# Mutational analysis of a minibinder against a GreA/GreB family elongation factor

Target, a GreA/GreB family elongation factor from Comamonadaceae (possibly a single domain): MASLSYAERTLTQLDVARLSRRLPNDKSSPLVDWLDEATVVEATQVPDDLITMNSLFMVEDLQSGETKNIKICYPESADPAHGNISVLSPVGASFLGRRVGETVVWRSPQGKEHSALVKQVLFQPEACGDYAL

Starting binder, 64 residues: MKLTREQYEELYKDVVKKAGGPFFLDIETMRFKMKEEAEEKGLIIDDEEYLSAFLEEKFEEYLN

Computed backbone of the complex, before any changes:
Amino acid sequence: MASLSYAERTLTQLDVARLSRRLPNDKSSPLVDWLDEATVVEATQVPDDLITMNSLFMVEDLQSGETKNIKICYPESADPAHGNISVLSPVGASFLGRRVGETVVWRSPQGKEHSALVKQVLFQPEACGDYAL
Amino acid sequence: MKLTREQYEELYKDVVKKAGGPFFLDIETMRFKMKEEAEEKGLIIDDEEYLSAFLEEKFEEYLN
Repeated sequence: MASLSYAERTLTQLDVARLSRRLPNDKSSPLVDWLDEATVVEATQVPDDLITMNSLFMVEDLQSGETKNIKICYPESADPAHGNISVLSPVGASFLGRRVGETVVWRSPQGKEHSALVKQVLFQPEACGDYAL
Repeated sequence: MKLTREQYEELYKDVVKKAGGPFFLDIETMRFKMKEEAEEKGLIIDDEEYLSAFLEEKFEEYLN
């Protein structure tokens, strides 16, 4: 399970509504730990450095210094081998609602601690007026 | 063709390996990826209840 952070998450109203409909009986997702406490904003008030559903963003792995592009998506679009990470997964839940400049920490199944810095949001649907993803 | 428990185990192992670990997956995603992996091997997962029970078992084992 990803390490829980006290850092406040910010989500759009639409993302909260969609995730809440998926989560009533999904005990495996870390989202159940914090979703009700997230700050909710209207899509037109979303900061452009916020990770929302279907955002593409760049992170720097703080152990290796490598950068990677990640997209947070719904499970039916997930392809972790190519960086498309389901929001319901421990890793996906760790990034959703965070902003550029935040450090995210999680532990692998092998017990190794990973941390990554959110470097840049490359594509945010809300910034392009696409609220129907 | 009906799949054996051993075939489900092998498919699961391959999905997790390709994902880079189970923390990149959730049960719903694993359902999709298991079917996809089976199809690549010429197999069809058509027992949704068994698949769901299998994945719930694997997830509980992982968390404990």

The site on the target comprised R22, D26 and S28, a proline-rich stretch from P75 to V91, and a strand and loop around W106 to P109. The binder approached it mainly through the loop spanning P22 to D26 and the second helix that follows. All structures and changes in binding were computed, and none was measured.

Each variant was made from the best design so far, the incumbent, and compared with it. Below, residues belong to the binder unless assigned to the target.

## 1. Y62M

Y62M gave a predicted gain and was carried forward. In helix 3, Y62 had rested against target P109, whereas methionine made no steady target contact. T29 also lost its contact with target P75. These losses did not explain the improvement.

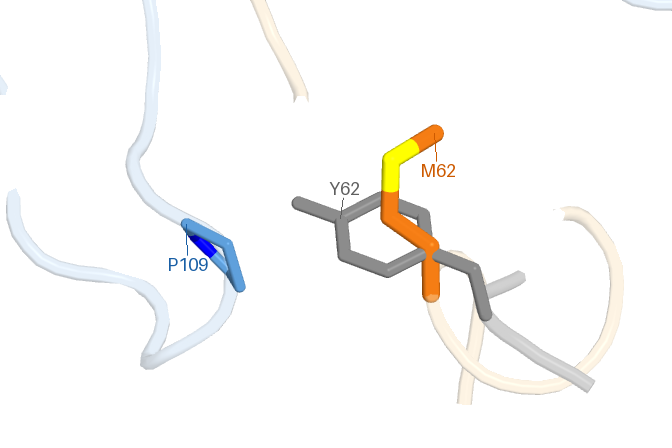
Y62M beside target P109, with the old side chain gray, the new one orange and the target blue. Only one of the repeated predictions is pictured each time, with dashes for its possible hydrogen bonds; a bond that most other predictions lack is treated as absent in the text.

## 2. K18L and D26P

Combining K18L with D26P caused a large predicted loss, and the binder could not be placed reliably. K18, in helix 1, had only grazed target A81, while loop residue D26 had hydrogen-bonded to target S86 and lain against target L88. Proline's side chain cannot form that bond, making D26P the likelier cause, although neither mutation was isolated.

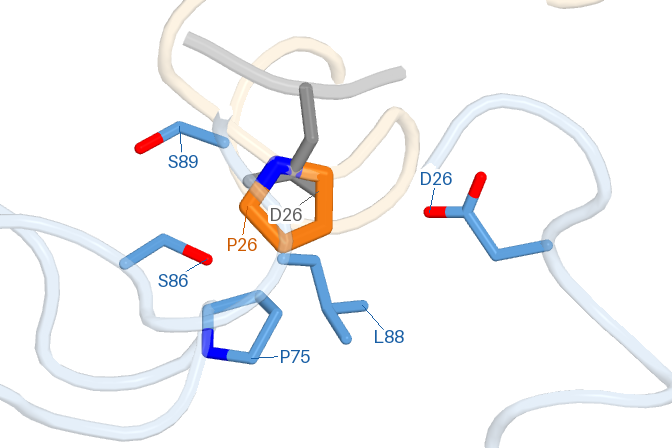
D26P superposed on the earlier pose, near target D26, S86 and L88.

## 3. F23Y

With F23Y, predicted affinity was essentially unchanged, and the incumbent stayed. This loop position retained its backbone hydrogen bond to target V91 and contacts with target P90, R107 and S108. Tyrosine added a hydrogen bond to target R107 but lost target W106 and P109, changes that may have cancelled out.

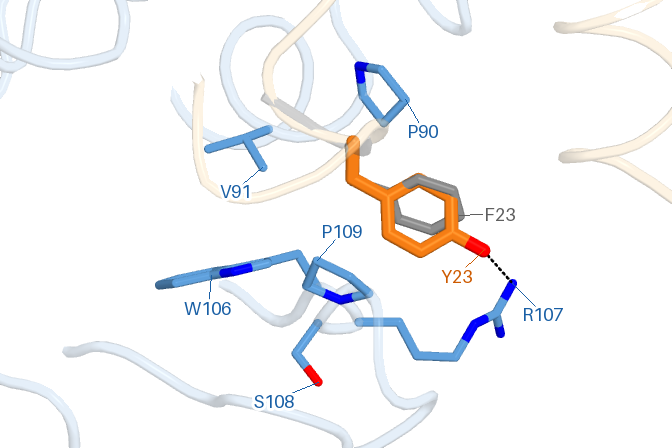
F23Y among target P90, V91 and W106 to P109.

## 4. I27M and F59V

The variant carrying I27M and F59V was inferior by the score. In helix 2, I27 had brushed target D26 and S28, and methionine brushed only the latter. In helix 3, valine lost the contact F59 had made with target S28. A new contact between binder D26 and target P75 evidently did not compensate, and either mutation could have been responsible.

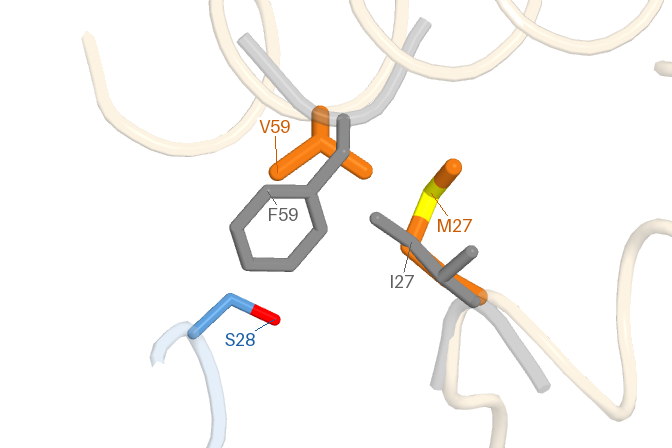
I27M and F59V with target S28.

## 5. D26T

D26T alone lowered predicted affinity sharply and left the binding mode uncertain. Threonine can form hydrogen bonds, but it is neutral and β-branched. The loop may therefore need aspartate's charge or shape beside target S86 and L88, despite the like charge of target D26 nearby.

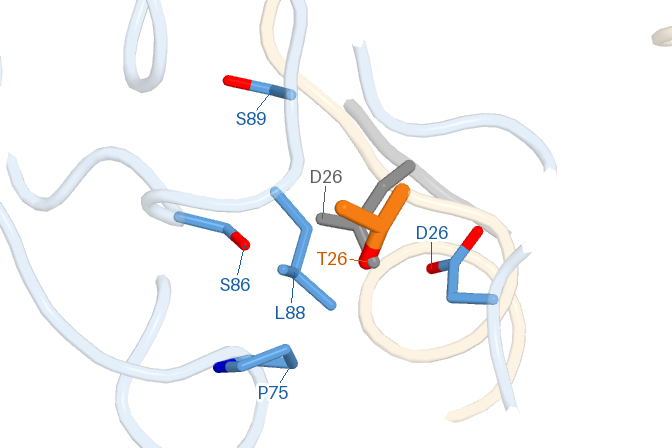
D26T overlaid on the earlier pose, with target D26, S86 and L88.

## 6. A19V and D26S

Together, A19V and D26S produced a large predicted loss, with no dependable model of the complex. A19, in helix 1, had sat against target P80, where valine might be too bulky. Serine removed the carboxylate facing target S86. The two effects could not be separated.

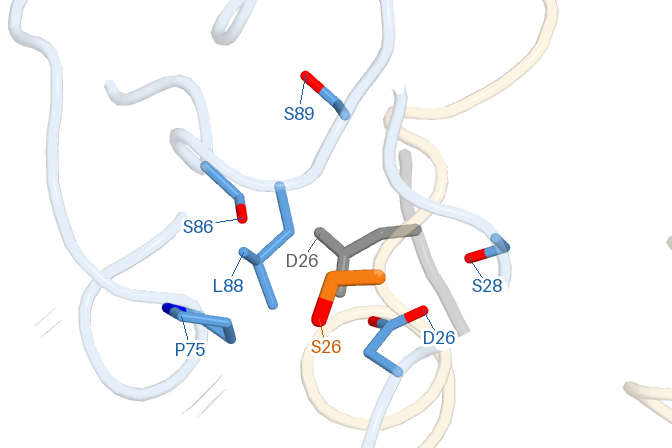
D26S placed on the earlier pose, near target D26, S28, S86 and L88.

## 7. K18I

K18I was level with the incumbent by the score and was not retained. Like lysine, isoleucine only skimmed target A81, and K33 gained a hydrogen bond to the backbone of target A78. Position 18 appeared too peripheral for its charge to matter much.

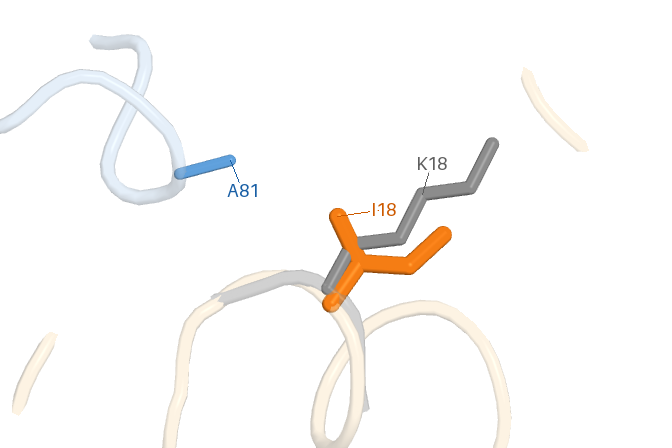
K18I beside target A81.

## 8. K18R and D26S

Predicted affinity was much lower with K18R and D26S, and no reliable pose emerged. Arginine conserved the charge at a marginal position that had already tolerated isoleucine. Suspicion thus fell on the loss of aspartate beside target S86, though this pair did not isolate it.

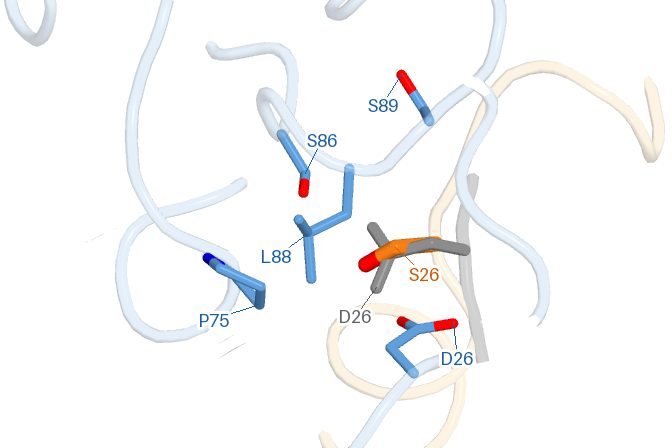
D26S superposed on the earlier pose, with target P75, S86 and L88.

## 9. F59N

F59N brought neither a predicted gain nor a loss, so F59 stayed. The small, polar asparagine made only glancing contact with target S28, against which the ring had rested. That aromatic contact seemed dispensable, which hinted, without proving it, that I27M had been the costly mutation in variant 4.

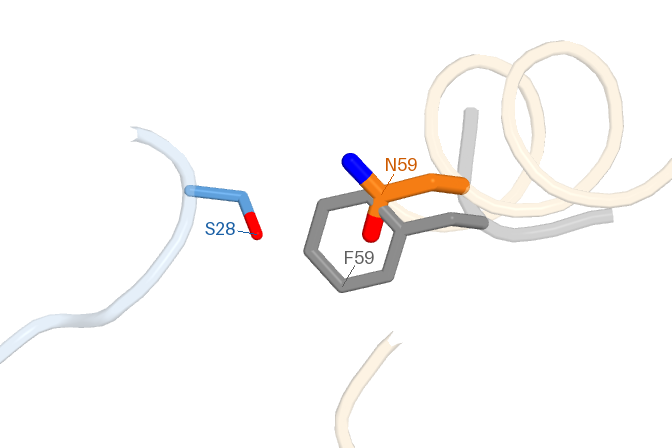
F59N beside target S28.

## 10. F23E

The modelled interface improved with F23E, and this variant became the incumbent. Glutamate kept the backbone hydrogen bond to target V91 and the contacts with target P90, S108 and P109. It also settled against target V91 while leaving target W106 and R107. No salt bridge appeared, so the gain may reflect a better fit of the flexible side chain. An aromatic ring was evidently unnecessary.

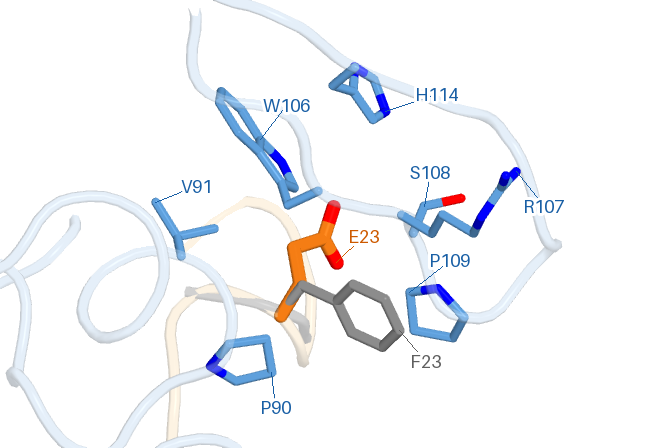
F23E among target P90, V91, W106 to P109 and H114.

## 11. Y12F and F32I

Y12F with F32I was superior by the score, and both were carried forward. Position 12, in helix 1, had no stable target contact before or after. In helix 2, isoleucine covered target P75 and E76 as phenylalanine had. K33 exchanged its salt bridge with target D79 for a hydrogen bond to the backbone of target A78. The contacts did not clearly explain the gain, and neither mutation could be credited alone.

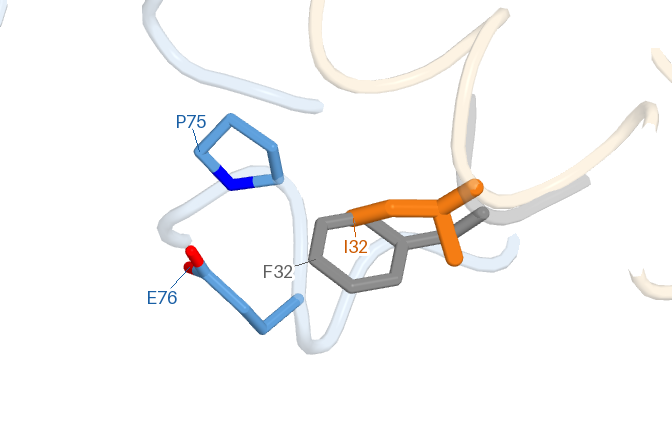
F32I with target P75 and E76.

## 12. F24K and K33M

Introducing F24K and K33M led to a large predicted loss and an unresolved pose. Loop residue F24 had nestled against target P80, I85 and V91, a nonpolar patch probably ill suited to lysine's charge. Methionine also lacks the amine with which K33 could bond to the backbone of target A78, so both mutations may have contributed.

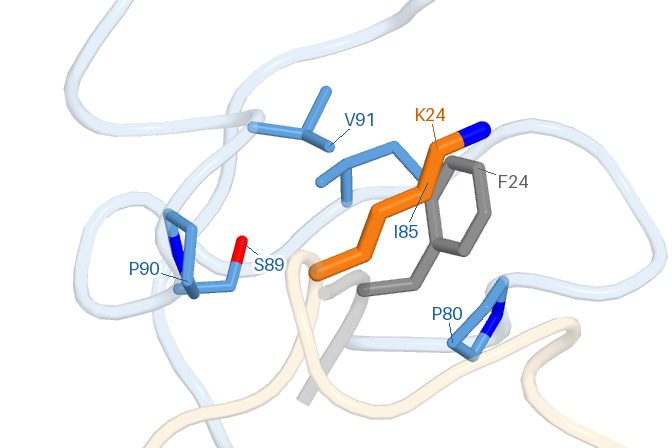
F24K overlaid on the earlier pose, near target P80, I85 and V91.

## 13. L25I and M62W

Predicted affinity was lower with L25I and M62W. In the loop, isoleucine kept faint contacts with target S89 and P90 but lost the one with target P80. Tryptophan lost methionine's light touch on target P109, while K33 regained its salt bridge with target D79. Such small changes did not establish which mutation was at fault.

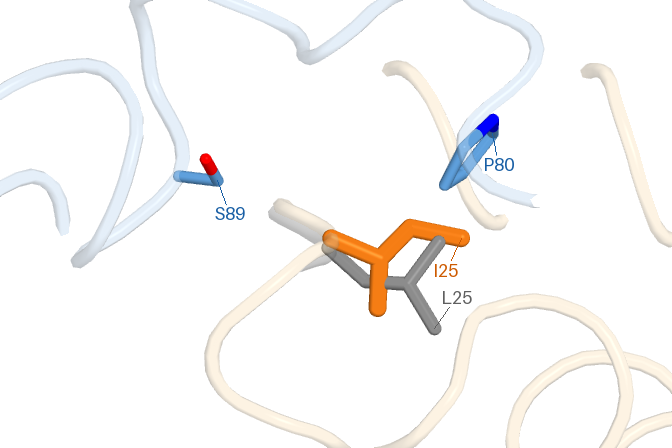
L25I with target P80 and S89.

## 14. D26E

The modelled interface deteriorated with D26E. Glutamate preserved the charge, the hydrogen bond to target S86 and the contact with target L88, and also reached target P75 and S89. However, T29 lost its hydrogen bond to target S86, I32 lost target P75, and E28 came near the like-charged target D26. The longer side chain may have displaced helix 2, outweighing new contacts of T29 with target A78 and K33 with target D79.

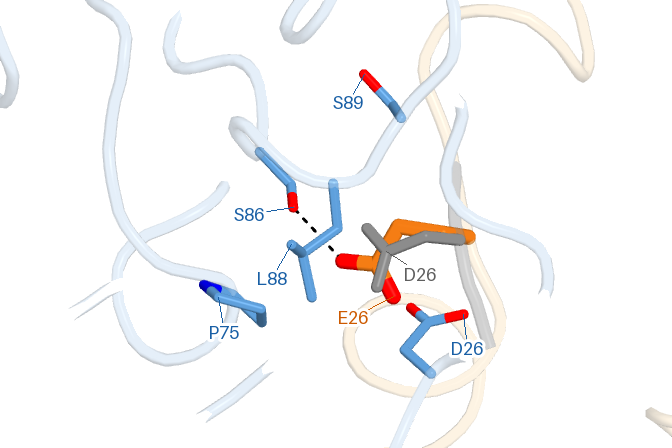
D26E among target D26, P75, S86, L88 and S89.

## 15. D26N

D26N was far inferior by the score. Asparagine kept the interactions with target S86 and L88 and even replaced the like-charge pairing with target D26 by a hydrogen bond. As with glutamate, though, T29 lost its bond to target S86 and I32 left target P75. Because asparagine nearly matches aspartate in shape, the larger loss suggested that the charge itself mattered.

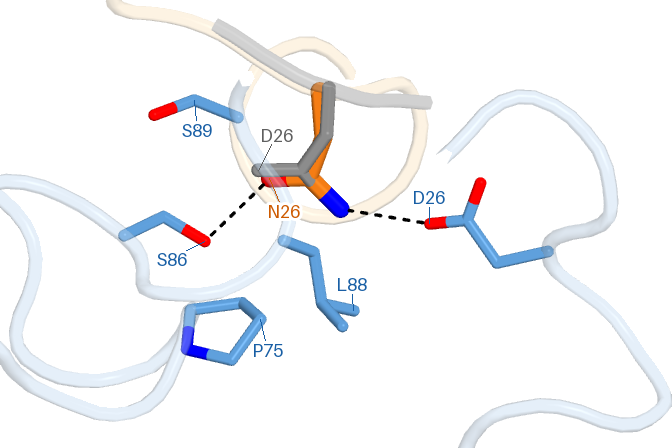
D26N with target D26, S86 and L88.

## 16. L25W

L25W resulted in a large predicted loss. Tryptophan only grazed target S89 and P90 and no longer reached target P80. E23 lost target P109, while K33 came to lie against target A78. The bulky indole may have distorted the loop, although the contacts alone did not account for so large an effect.

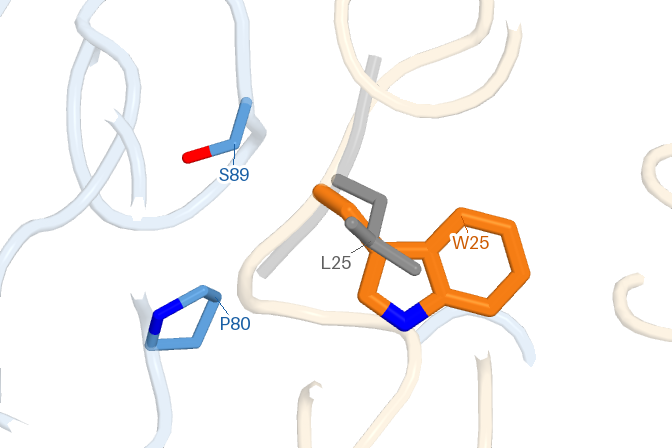
L25W beside target P80 and S89.

## 17. F24P

With F24P, predicted affinity fell steeply and the binder had no well-defined position. Proline removed the ring that had covered target P80, I85 and V91. It may also have constrained the backbone next to E23, which had hydrogen-bonded to target V91.

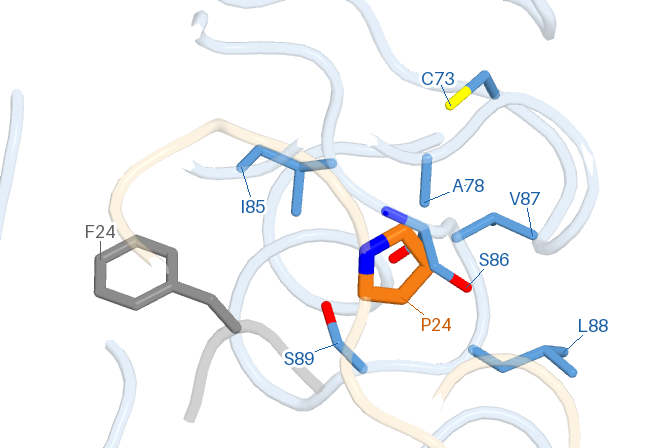
F24P placed on the earlier pose, near target A78 and I85 to S89.

## 18. D26S

On its own, D26S made the modelled interface deteriorate markedly. Serine still bonded to target S86 and met target L88. T29, however, switched its hydrogen bond from target S86 to the backbone of target P75, and I32 lost its contact with that proline. New contacts of I27 with target D26 and T29 with target A78 apparently did not compensate. This mutation could therefore have sufficed for the losses in variants 6 and 8.

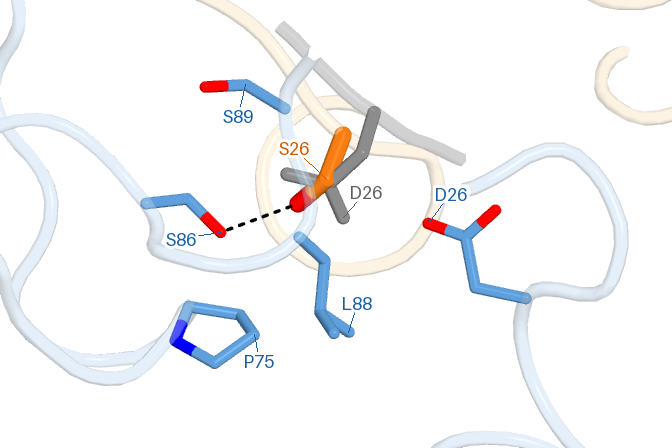
D26S among target D26, P75, S86 and L88.

## 19. L25N and T29P

Pairing L25N with T29P gave a large predicted loss and no trustworthy complex. Proline removed the hydroxyl through which T29 could bond to target S86 and may have disrupted helix 2. Asparagine made a nonpolar loop position polar. Their separate contributions remained unknown.

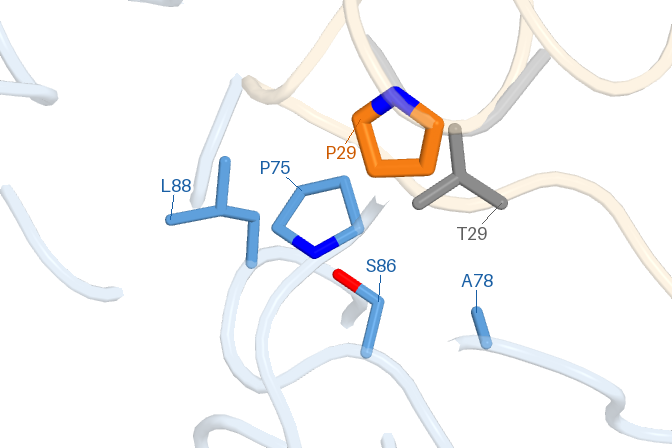
T29P superposed on the earlier pose, with target P75, A78, S86 and L88.

## Final design and target preferences

Variant 11 was the best overall, carrying Y12F, F23E, F32I and Y62M. Its predicted affinity was far higher than that of the starting binder, and its interface was modelled with confidence.

Final sequence: MKLTREQYEELFKDVVKKAGGPEFLDIETMRIKMKEEAEEKGLIIDDEEYLSAFLEEKFEEMLN

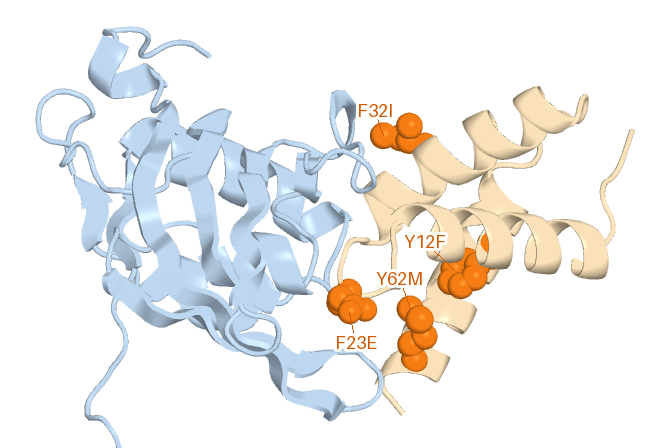
The final complex, with the target pale blue, the binder pale orange and the mutated side chains as orange spheres.

The predictions favored an interface carried by the binder's loop and helix 2. Aspartate at position 26 was the clearest preference, sharing target S86 as a hydrogen-bond partner with T29. Glutamate there was worse, and every neutral replacement tried was far worse. The favored loop also presented a large nonpolar side chain, F24, to target P80, I85 and V91. Position 23 bonded through its backbone to target V91 and fared better as glutamate than as phenylalanine.

In helix 2, the best model placed nonpolar I32 on target P75 and E76, paired acidic E28 with target R22, and bonded K33 to the backbone of target A78. A19 and P22 rested on target P80 and P109, respectively. None of these positions was tested alone. Peripheral positions 18 and 59 each tolerated a very different side chain.

The predictions argued against replacing binder D26, putting proline at position 24 or enlarging L25 to tryptophan. Less certainly, since they came with other mutations, lysine at position 24 and proline at position 29 were also disfavored.